Client: The target is a bacterial 8-oxo-dGTP diphosphatase: MRVAAGLILRNGRYLITKRPRASFMGGYWEFPGGKREQGETIEECLRRELVEELGVEIKVGETFLDSCYRYPTRKIRLTTLRGVIISGEPQPIGCEALRWVLPHELLRYPLCPPDMEVAEKILMERKE

The starting design is an 81-residue minibinder: SFLAELRAATKSRTAKKLIDVLSERVDEQREAKAAGRKPSPHEIEQFMWQAESIVRVLRQLGANSDAFGERFKAELRREFQ

This is the structural model for those sequences.
């Protein structure tokens, strides 16, 4: 399964979303995104998903991390791309909640495992 | 505590903030225990999962410190329980 996620940075904070209670890994937090559909690039997937889930348009930047994770019932290939909101204010249209989170606070949230790896990489790159 | 001593010996601001995350979780658990509540197995597992993630970052920021090895994680589990 190929999945896109967006690292959306604004005012030093990353956007994370809470998965709907009834979904796979419901109640866990993740960077916003979703499954790639037939015939679209990973960038097109991310742009589409952020419109659908949050009502925003983004400019997609560089790949930040490309990773794999194996759940007991499925295997995920997650491509995490940098992005910037160019239109709209995020609303929790396709998720239970959203939060703008400082980098060092990301690991306070029960992130899905592949999203936890993304958060770790963010923190490891901050040498401060 | 050992977390406070570790924090004091740590130079990285990001690392200090991550140690604070662990300290806050341990302190919250101590308050819950004083009020008569024990952590469930799930709560312990979630804490250790969080702790292991933080430890991975601390080791990278601290250039491969043995201070964040298996003994450190065992001590955290003991204190959280």
């Amino acid at each position: 399964m190929r999945v896109a996620a967006g690292l959306i940075l604004r005012n030093g904070r990353y956007l994370i979303t809470k998965r709907p209670r009834a979904s796979f890994m419901g109640g866990y937090w993740e960077f916003p995104g979703g499954k790639r559909e037939q015939g679209e690039t990973i960038e097109e997937c991310l742009r589409r998903e952020l419109v659908e889930e949050l009502g925003v348009e983004i400019k997609v930047g560089e790949t930040f991390l490309d990773s794999c994770y194996r759940y007991p019932t499925r295997k995920i290939r997650l491509t995490t791309l940098r992005g910037v909101i160019i239109s709209g204010e995020p609303q929790p249209i396709g998720c239970e909640a959203l939060r703008w989170v400082l980098p060092h606070e990301l690991l306070r949230y029960p992130l899905c495992p592949p999203d936890m790896e993304v958060a770790e990489k963010i923190l490891m790159e901050r040498k401060e | 505590s050992f977390l406070a001593e570790l924090r004091a010996a740590t130079k990285s601001r990001t690392a200090k903030k991550l140690i604070d995350v662990l300290s806050e979780r341990v302190d919250e658990q101590r308050e819950a225990k004083a009020a008569g509540r024990k952590p469930s197995p799930h709560e312990i597992e979630q804490f250790m999962w969080q702790a292991e993630s933080i430890v991975r970052v601390l080791r990278q920021l601290g250039a491969n410190s043995d201070a964040f090895g298996e003994r450190f994680k065992a001590e955290l589990r003991r204190e959280f329980q």

How does it sit?

Consultant: It rests on its second and third helices. On helix 2, R13 and T14 meet the target's terminal E128, K17 lies against H104, L18 against L123, and V21 and E24 against R108. On helix 3, W49 covers target Y28 and M116, while Q50, S53 and I54 gather around L107, and R56, V57 and Q60 follow the target helix bearing E120 and M124. All structures and binding effects here are inferred by computation, not measured.

Client: What does the first swap, V57→Y, do?

Consultant: It ranks far worse than the start. Binder V57 nestles among target E120, L123 and M124, and with tyrosine there is no reliable model of the complex. The ring is probably too large for that space. The start remains the running best.

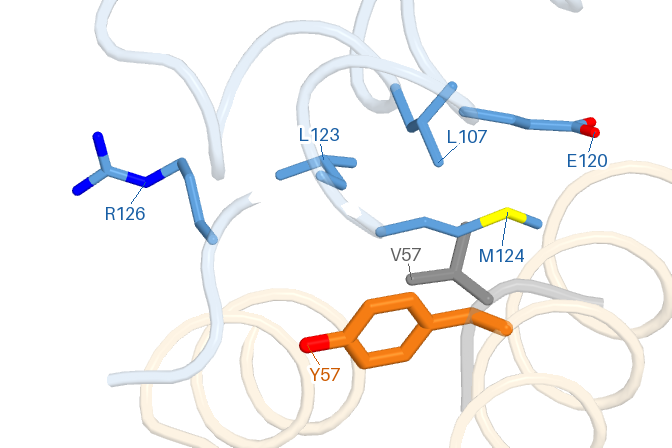
V57→Y overlaid on the earlier pose, with the old side chain gray, the new one orange, and target residues including E120, L123 and M124 blue. Dashes in these pictures mark polar contacts in a single prediction; the description keeps to bonds found in a majority of the models.

Client: And E24→N, on helix 2?

Consultant: Predicted affinity falls. The binder's glutamate forms a salt bridge with target R108, whereas the shorter, neutral asparagine holds no lasting contact. Losing the charge pair is the likely cost, and E24 stays.

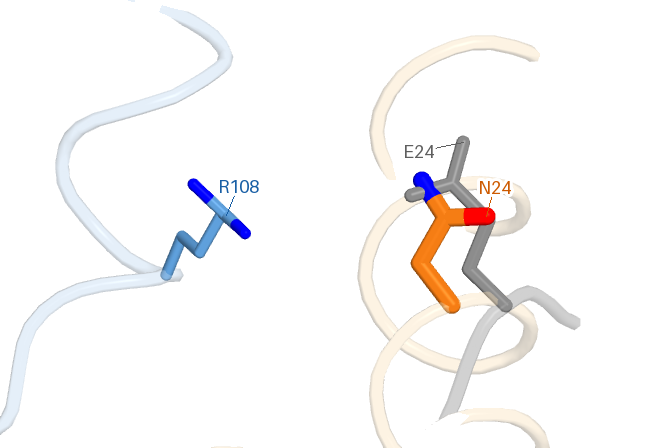
E24→N beside target R108.

Client: How about W49→R, on helix 3?

Consultant: It ranks better and becomes the running best. Tryptophan lies against target Y28 and M116, while arginine keeps only M116, so the contacts alone don't explain the gain. A flexible side chain may suit this spot better than a bulky ring.

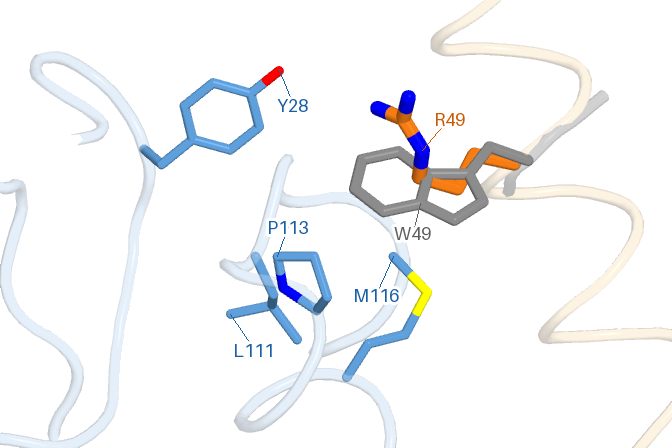
W49→R with target Y28, L111, P113 and M116.

Client: The next round pairs K17→T with V57→K.

Consultant: That pair is predicted to be severely damaging, and neither swap is kept. Beforehand, binder K17 rests on target H104, and V57 on E120, L123 and M124. Afterwards the binder cannot be placed with confidence. A long, charged lysine in valine's largely nonpolar seat is a plausible cause, but the threonine may contribute.

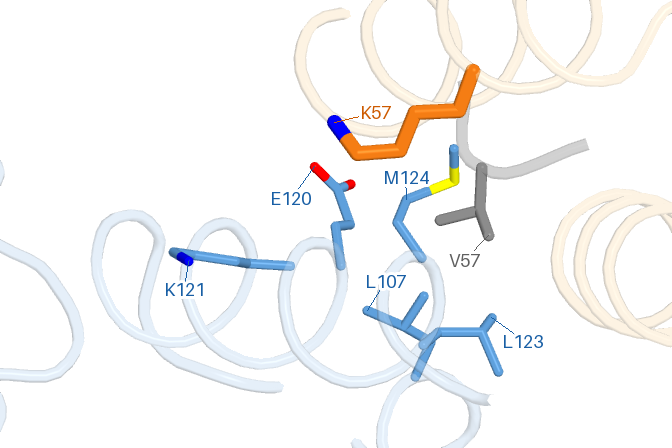
V57→K among target L107, E120, L123 and M124.

Client: What about R13→N together with L61→V?

Consultant: They are predicted to be tolerated, with no real change, so the running best stands. Binder R13 only grazes target E128 here, and N13 makes a backbone hydrogen bond to it. On helix 3, L61 brushes target L123, M124 and R126, while the smaller valine brushes just M124. Both side chains seem peripheral, unless their effects cancel.

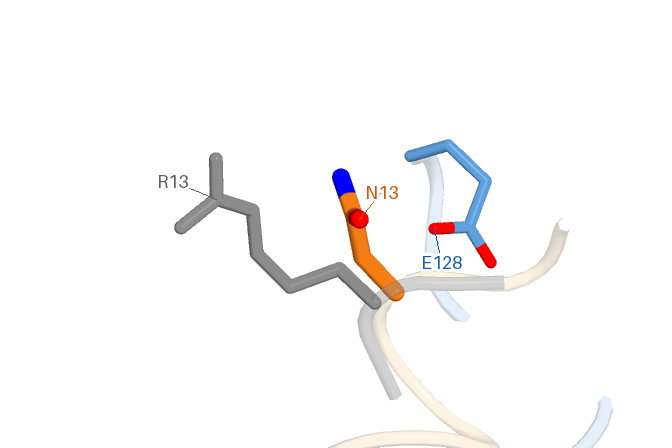
R13→N next to target E128.

Client: What comes of V21→I with Q60→I?

Consultant: Predicted affinity falls sharply, and both are dropped. Binder V21 sits against target R108 and Q60 against M124, but the two isoleucines leave no dependable arrangement of the complex. The extra carbon at 21 may crowd R108, or a branched, nonpolar residue may fit poorly at 60. This round cannot separate the two.

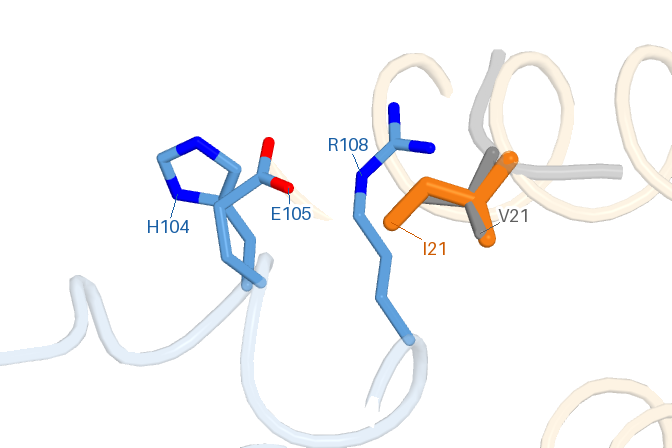
V21→I near target H104, E105 and R108.

Client: And H42→R, on helix 3?

Consultant: Predicted affinity holds about level, and H42 is retained. Histidine only skims target Y28, and arginine settles against the ring. The closer contact brings no evident benefit, perhaps because pinning down a flexible side chain has its own cost.

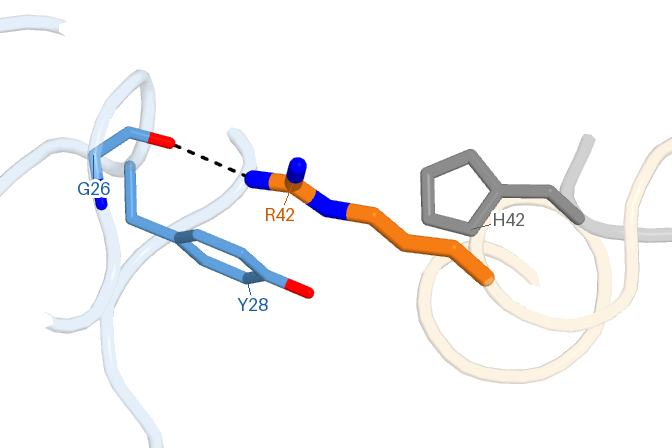
H42→R near target G26 and Y28.

Client: What happens with T14→K and H42→M?

Consultant: The variant is predicted to bind worse and is set aside. Binder T14 shares a backbone hydrogen bond with target E128. Lysine instead bonds to the backbone of L123 and R126 and lies along R126 and E128. Methionine loses the faint touch on target Y28.

Elsewhere, binder Q50 gains packing on target L107, but binder L18 comes off L123. That lost hydrophobic contact may outweigh the new polar ones, though neither swap can be blamed individually.

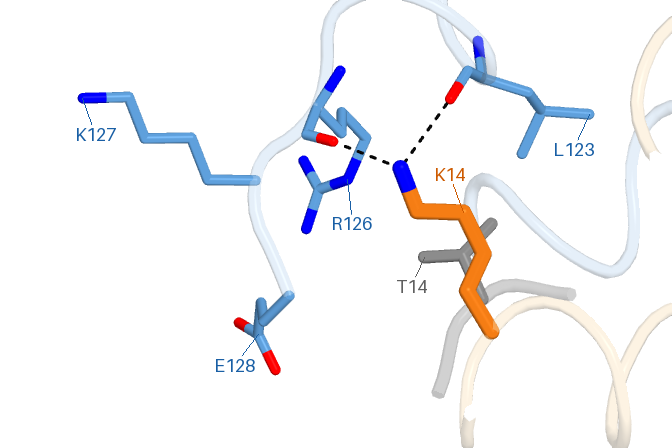
T14→K with target L123, R126, K127 and E128.

Client: How do S12→N and D27→G fare?

Consultant: Together they are predicted to stabilize the complex, and both carry forward. In the binder's loop, asparagine bonds to the backbone of target E128 just as serine does. Position 27, on helix 2, has no persistent target contact either way.

Binder T14 gains a hydrogen bond to target R126 and R56 packs against E120, while S53 loses its contact with M116. A small shift in seating may be responsible, but the credit belongs to the pair.

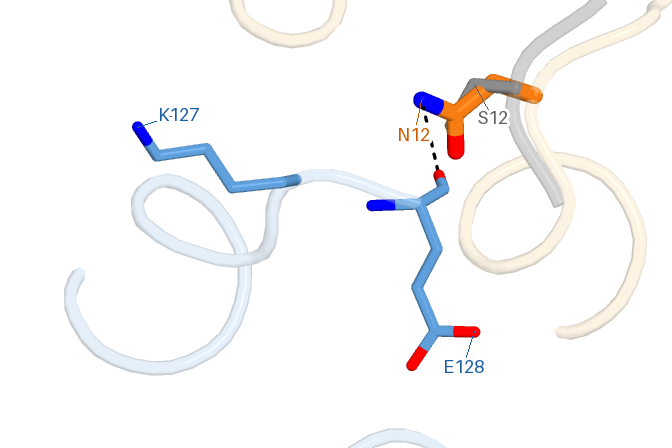
S12→N beside target K127 and E128.

Client: And K17→Q by itself?

Consultant: Predicted affinity rises, giving a new running best. Lysine simply leans on target H104. Glutamine keeps that contact and adds hydrogen bonds to H104 and R126. Its amide can both donate and accept, and it removes a positive charge near R126, which probably helps too. Nearby, binder N12 and R13 gain contacts with target E128, and T14 with L123.

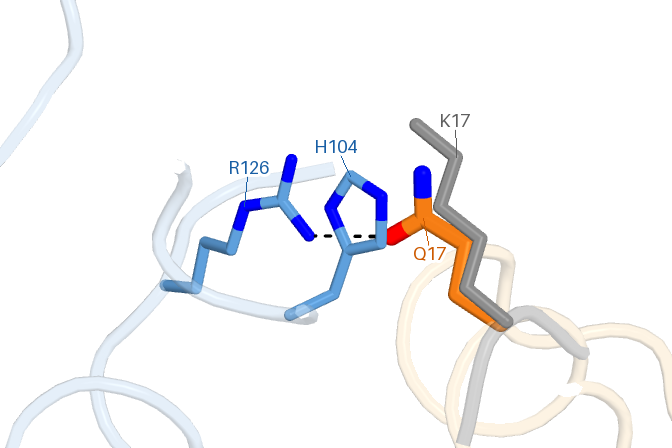
K17→Q with target H104 and R126.

Client: What does Q46→I do on helix 3?

Consultant: It ranks worse, so Q46 stays. Glutamine hydrogen-bonds to target Y28, while isoleucine can only rest against it. Binder R49 gains contact with target M116, and Q50 a bond to the backbone of Y109, but these apparently don't compensate. The tyrosine seems to prefer a polar partner here.

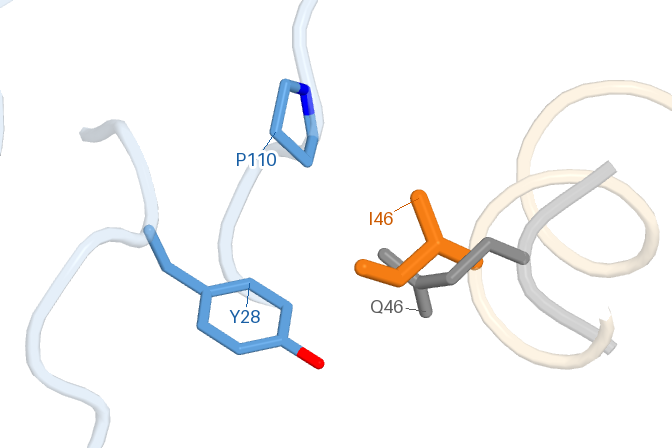
Q46→I beside target Y28 and P110.

Client: And the same Q46→I combined with N12→S?

Consultant: The combination is predicted to destabilize the complex and is not kept. Binder N12 lies against target E128, and the restored serine hydrogen-bonds to it. Isoleucine again trades the bond to target Y28 for plain contact.

Binder H42 picks up a bond to Y28, R49 meets target M116, and Q50 exchanges a bond to the backbone of L107 for one to that of R108. Since Q46→I also loses alone, it is the likelier cause.

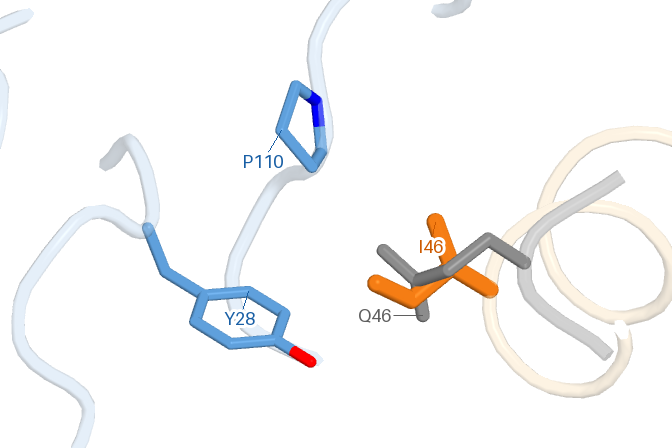
Q46→I with target Y28 and P110, in the variant that also carries N12→S.

Client: How about Q46→E with R56→Q?

Consultant: This variant is predicted to bind far worse, leaving the running best unchanged. Glutamate at 46 keeps the hydrogen bond to target Y28 and also lies against it. At 56, arginine runs along target E120 and forms a salt bridge with it, whereas glutamine scarcely reaches E120 and M124. Binder Q17 also loses its bond to target H104. The broken salt bridge is the main suspect, though neither swap is tried alone.

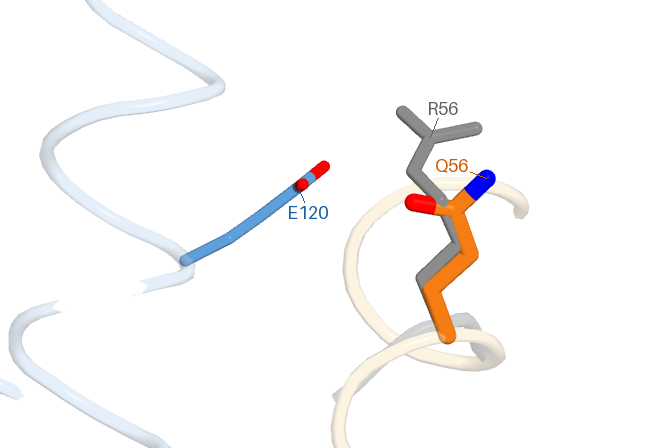
R56→Q next to target E120.

Client: What about N64→M, in the loop after helix 3?

Consultant: It is predicted to be advantageous and joins the running best. Neither side chain stays in touch with the target, so no direct contact explains it. Elsewhere, binder T14 meets target R126, H42 meets Y28, and Q50 bonds to the backbone of R108, while R56 loses packing against E120. The loop may subtly affect how the helices sit.

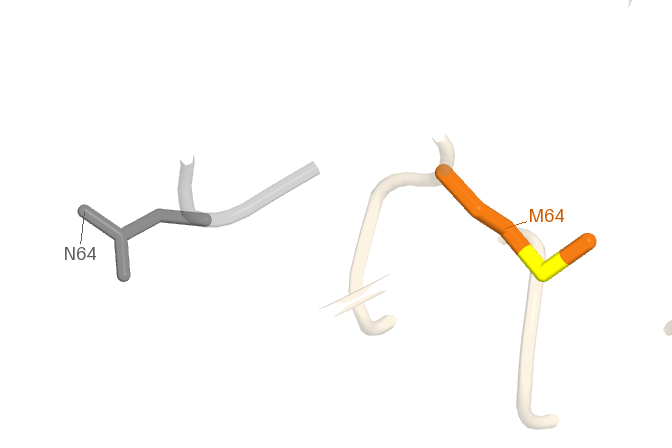
N64→M, with the old binder overlaid on the new pose and no target residue near enough to draw.

Client: The next round has R25→L and F68→D.

Consultant: It ranks better, and both swaps are adopted. On helix 2, R25 has no lasting target contact, and leucine just grazes target L107 and R108. Position 68, on helix 4, makes no sustained target contact in either form. Binder Q46 gains a bond to target Y28, while Q50 loses one to the backbone of Y109. Removing a positive charge near R108 could help, but the contacts don't settle which swap matters.

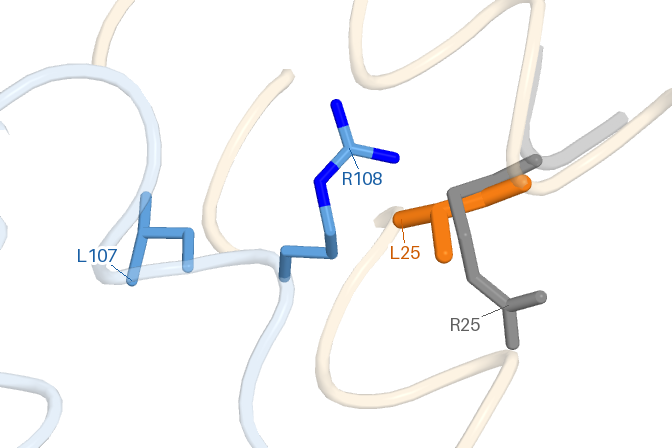
R25→L near target L107 and R108.

Client: And R49→L?

Consultant: It ranks about the same, so R49 remains. By now arginine only skims target Y28 and M116, and leucine skims M116 alone. Binder T14 gains a bond to target E128. With charged and nonpolar residues faring alike, the earlier gain here may owe more to removing tryptophan than to adding a charge.

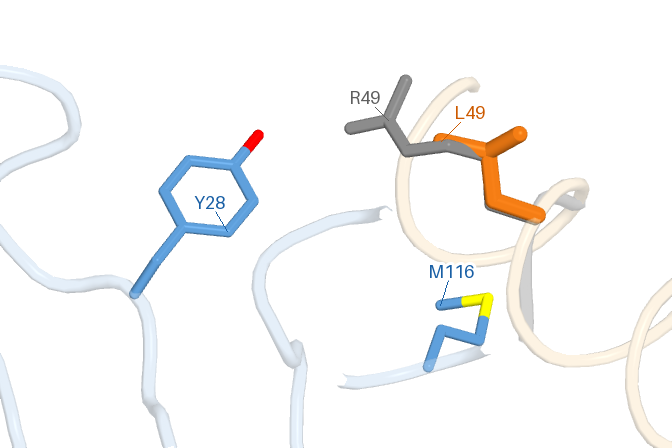
R49→L with target Y28 and M116.

Client: What do Q50→R and S53→L do together?

Consultant: Predicted affinity falls, and neither is carried forward. Arginine preserves glutamine's bonds to the backbone of target L107 and R108 and adds contact with Y109 and M116. Leucine, like serine, lies against L107 and M116, but it presses on E120 where serine offers a hydrogen bond.

Binder N12 and Q46 gain bonds to the backbone of target K127 and L111, respectively. However, Q17 loses its bond to R126, Q46 its bond to Y28, and V57 its contact with E120. Two larger residues in the middle may shift the whole interface, and covering a carboxylate with leucine is probably costly.

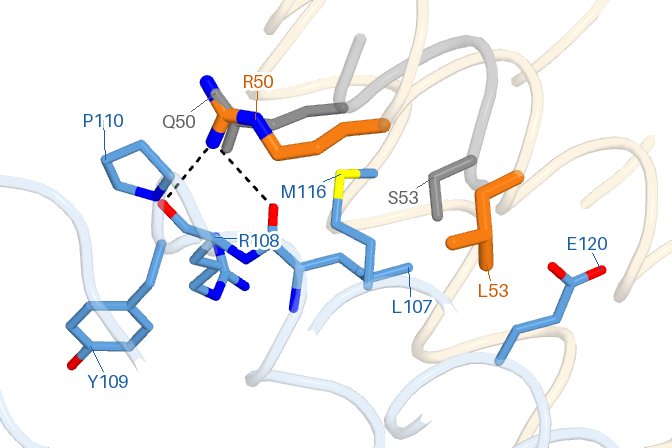
Q50→R and S53→L among target L107, R108, Y109, M116 and E120.

Client: Which design is best overall?

Consultant: The one carrying S12→N, K17→Q, R25→L, D27→G, W49→R, N64→M and F68→D. It ranks far better than the start, and its interface is predicted with confidence.

Its sequence is: SFLAELRAATKNRTAKQLIDVLSELVGEQREAKAAGRKPSPHEIEQFMRQAESIVRVLRQLGAMSDADGERFKAELRREFQ

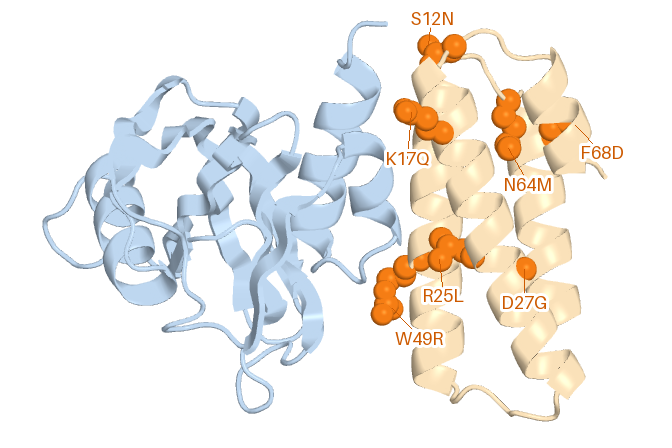
The whole final complex, with the target pale blue, the binder pale orange, and side chains that differ from the start as orange spheres.

Client: So what does this target want from a binder?

Consultant: The predictions favor a snug nonpolar center, with binder L18, I54 and V57 against target L107, L123 and M124. Around it they favor two salt bridges, from an acid at binder position 24 to target R108 and from arginine at 56 to E120. Glutamines suit 17, 46 and 50, bonding respectively to target H104 and R126, to Y28, and to the backbone of L107 and R108. A small hydrogen-bonding residue appears to fit at 53, while 49 accepts arginine or leucine.

They disfavor a bulky ring at 57, a short neutral residue at 24 and isoleucine at 46. Paired swaps also suggest caution with lysine at 14 or 57, isoleucine at 21 and 60, removing the charge at 56, and enlarging 50 and 53. Extra contact alone is a poor guide, as several variants add it and rank no better.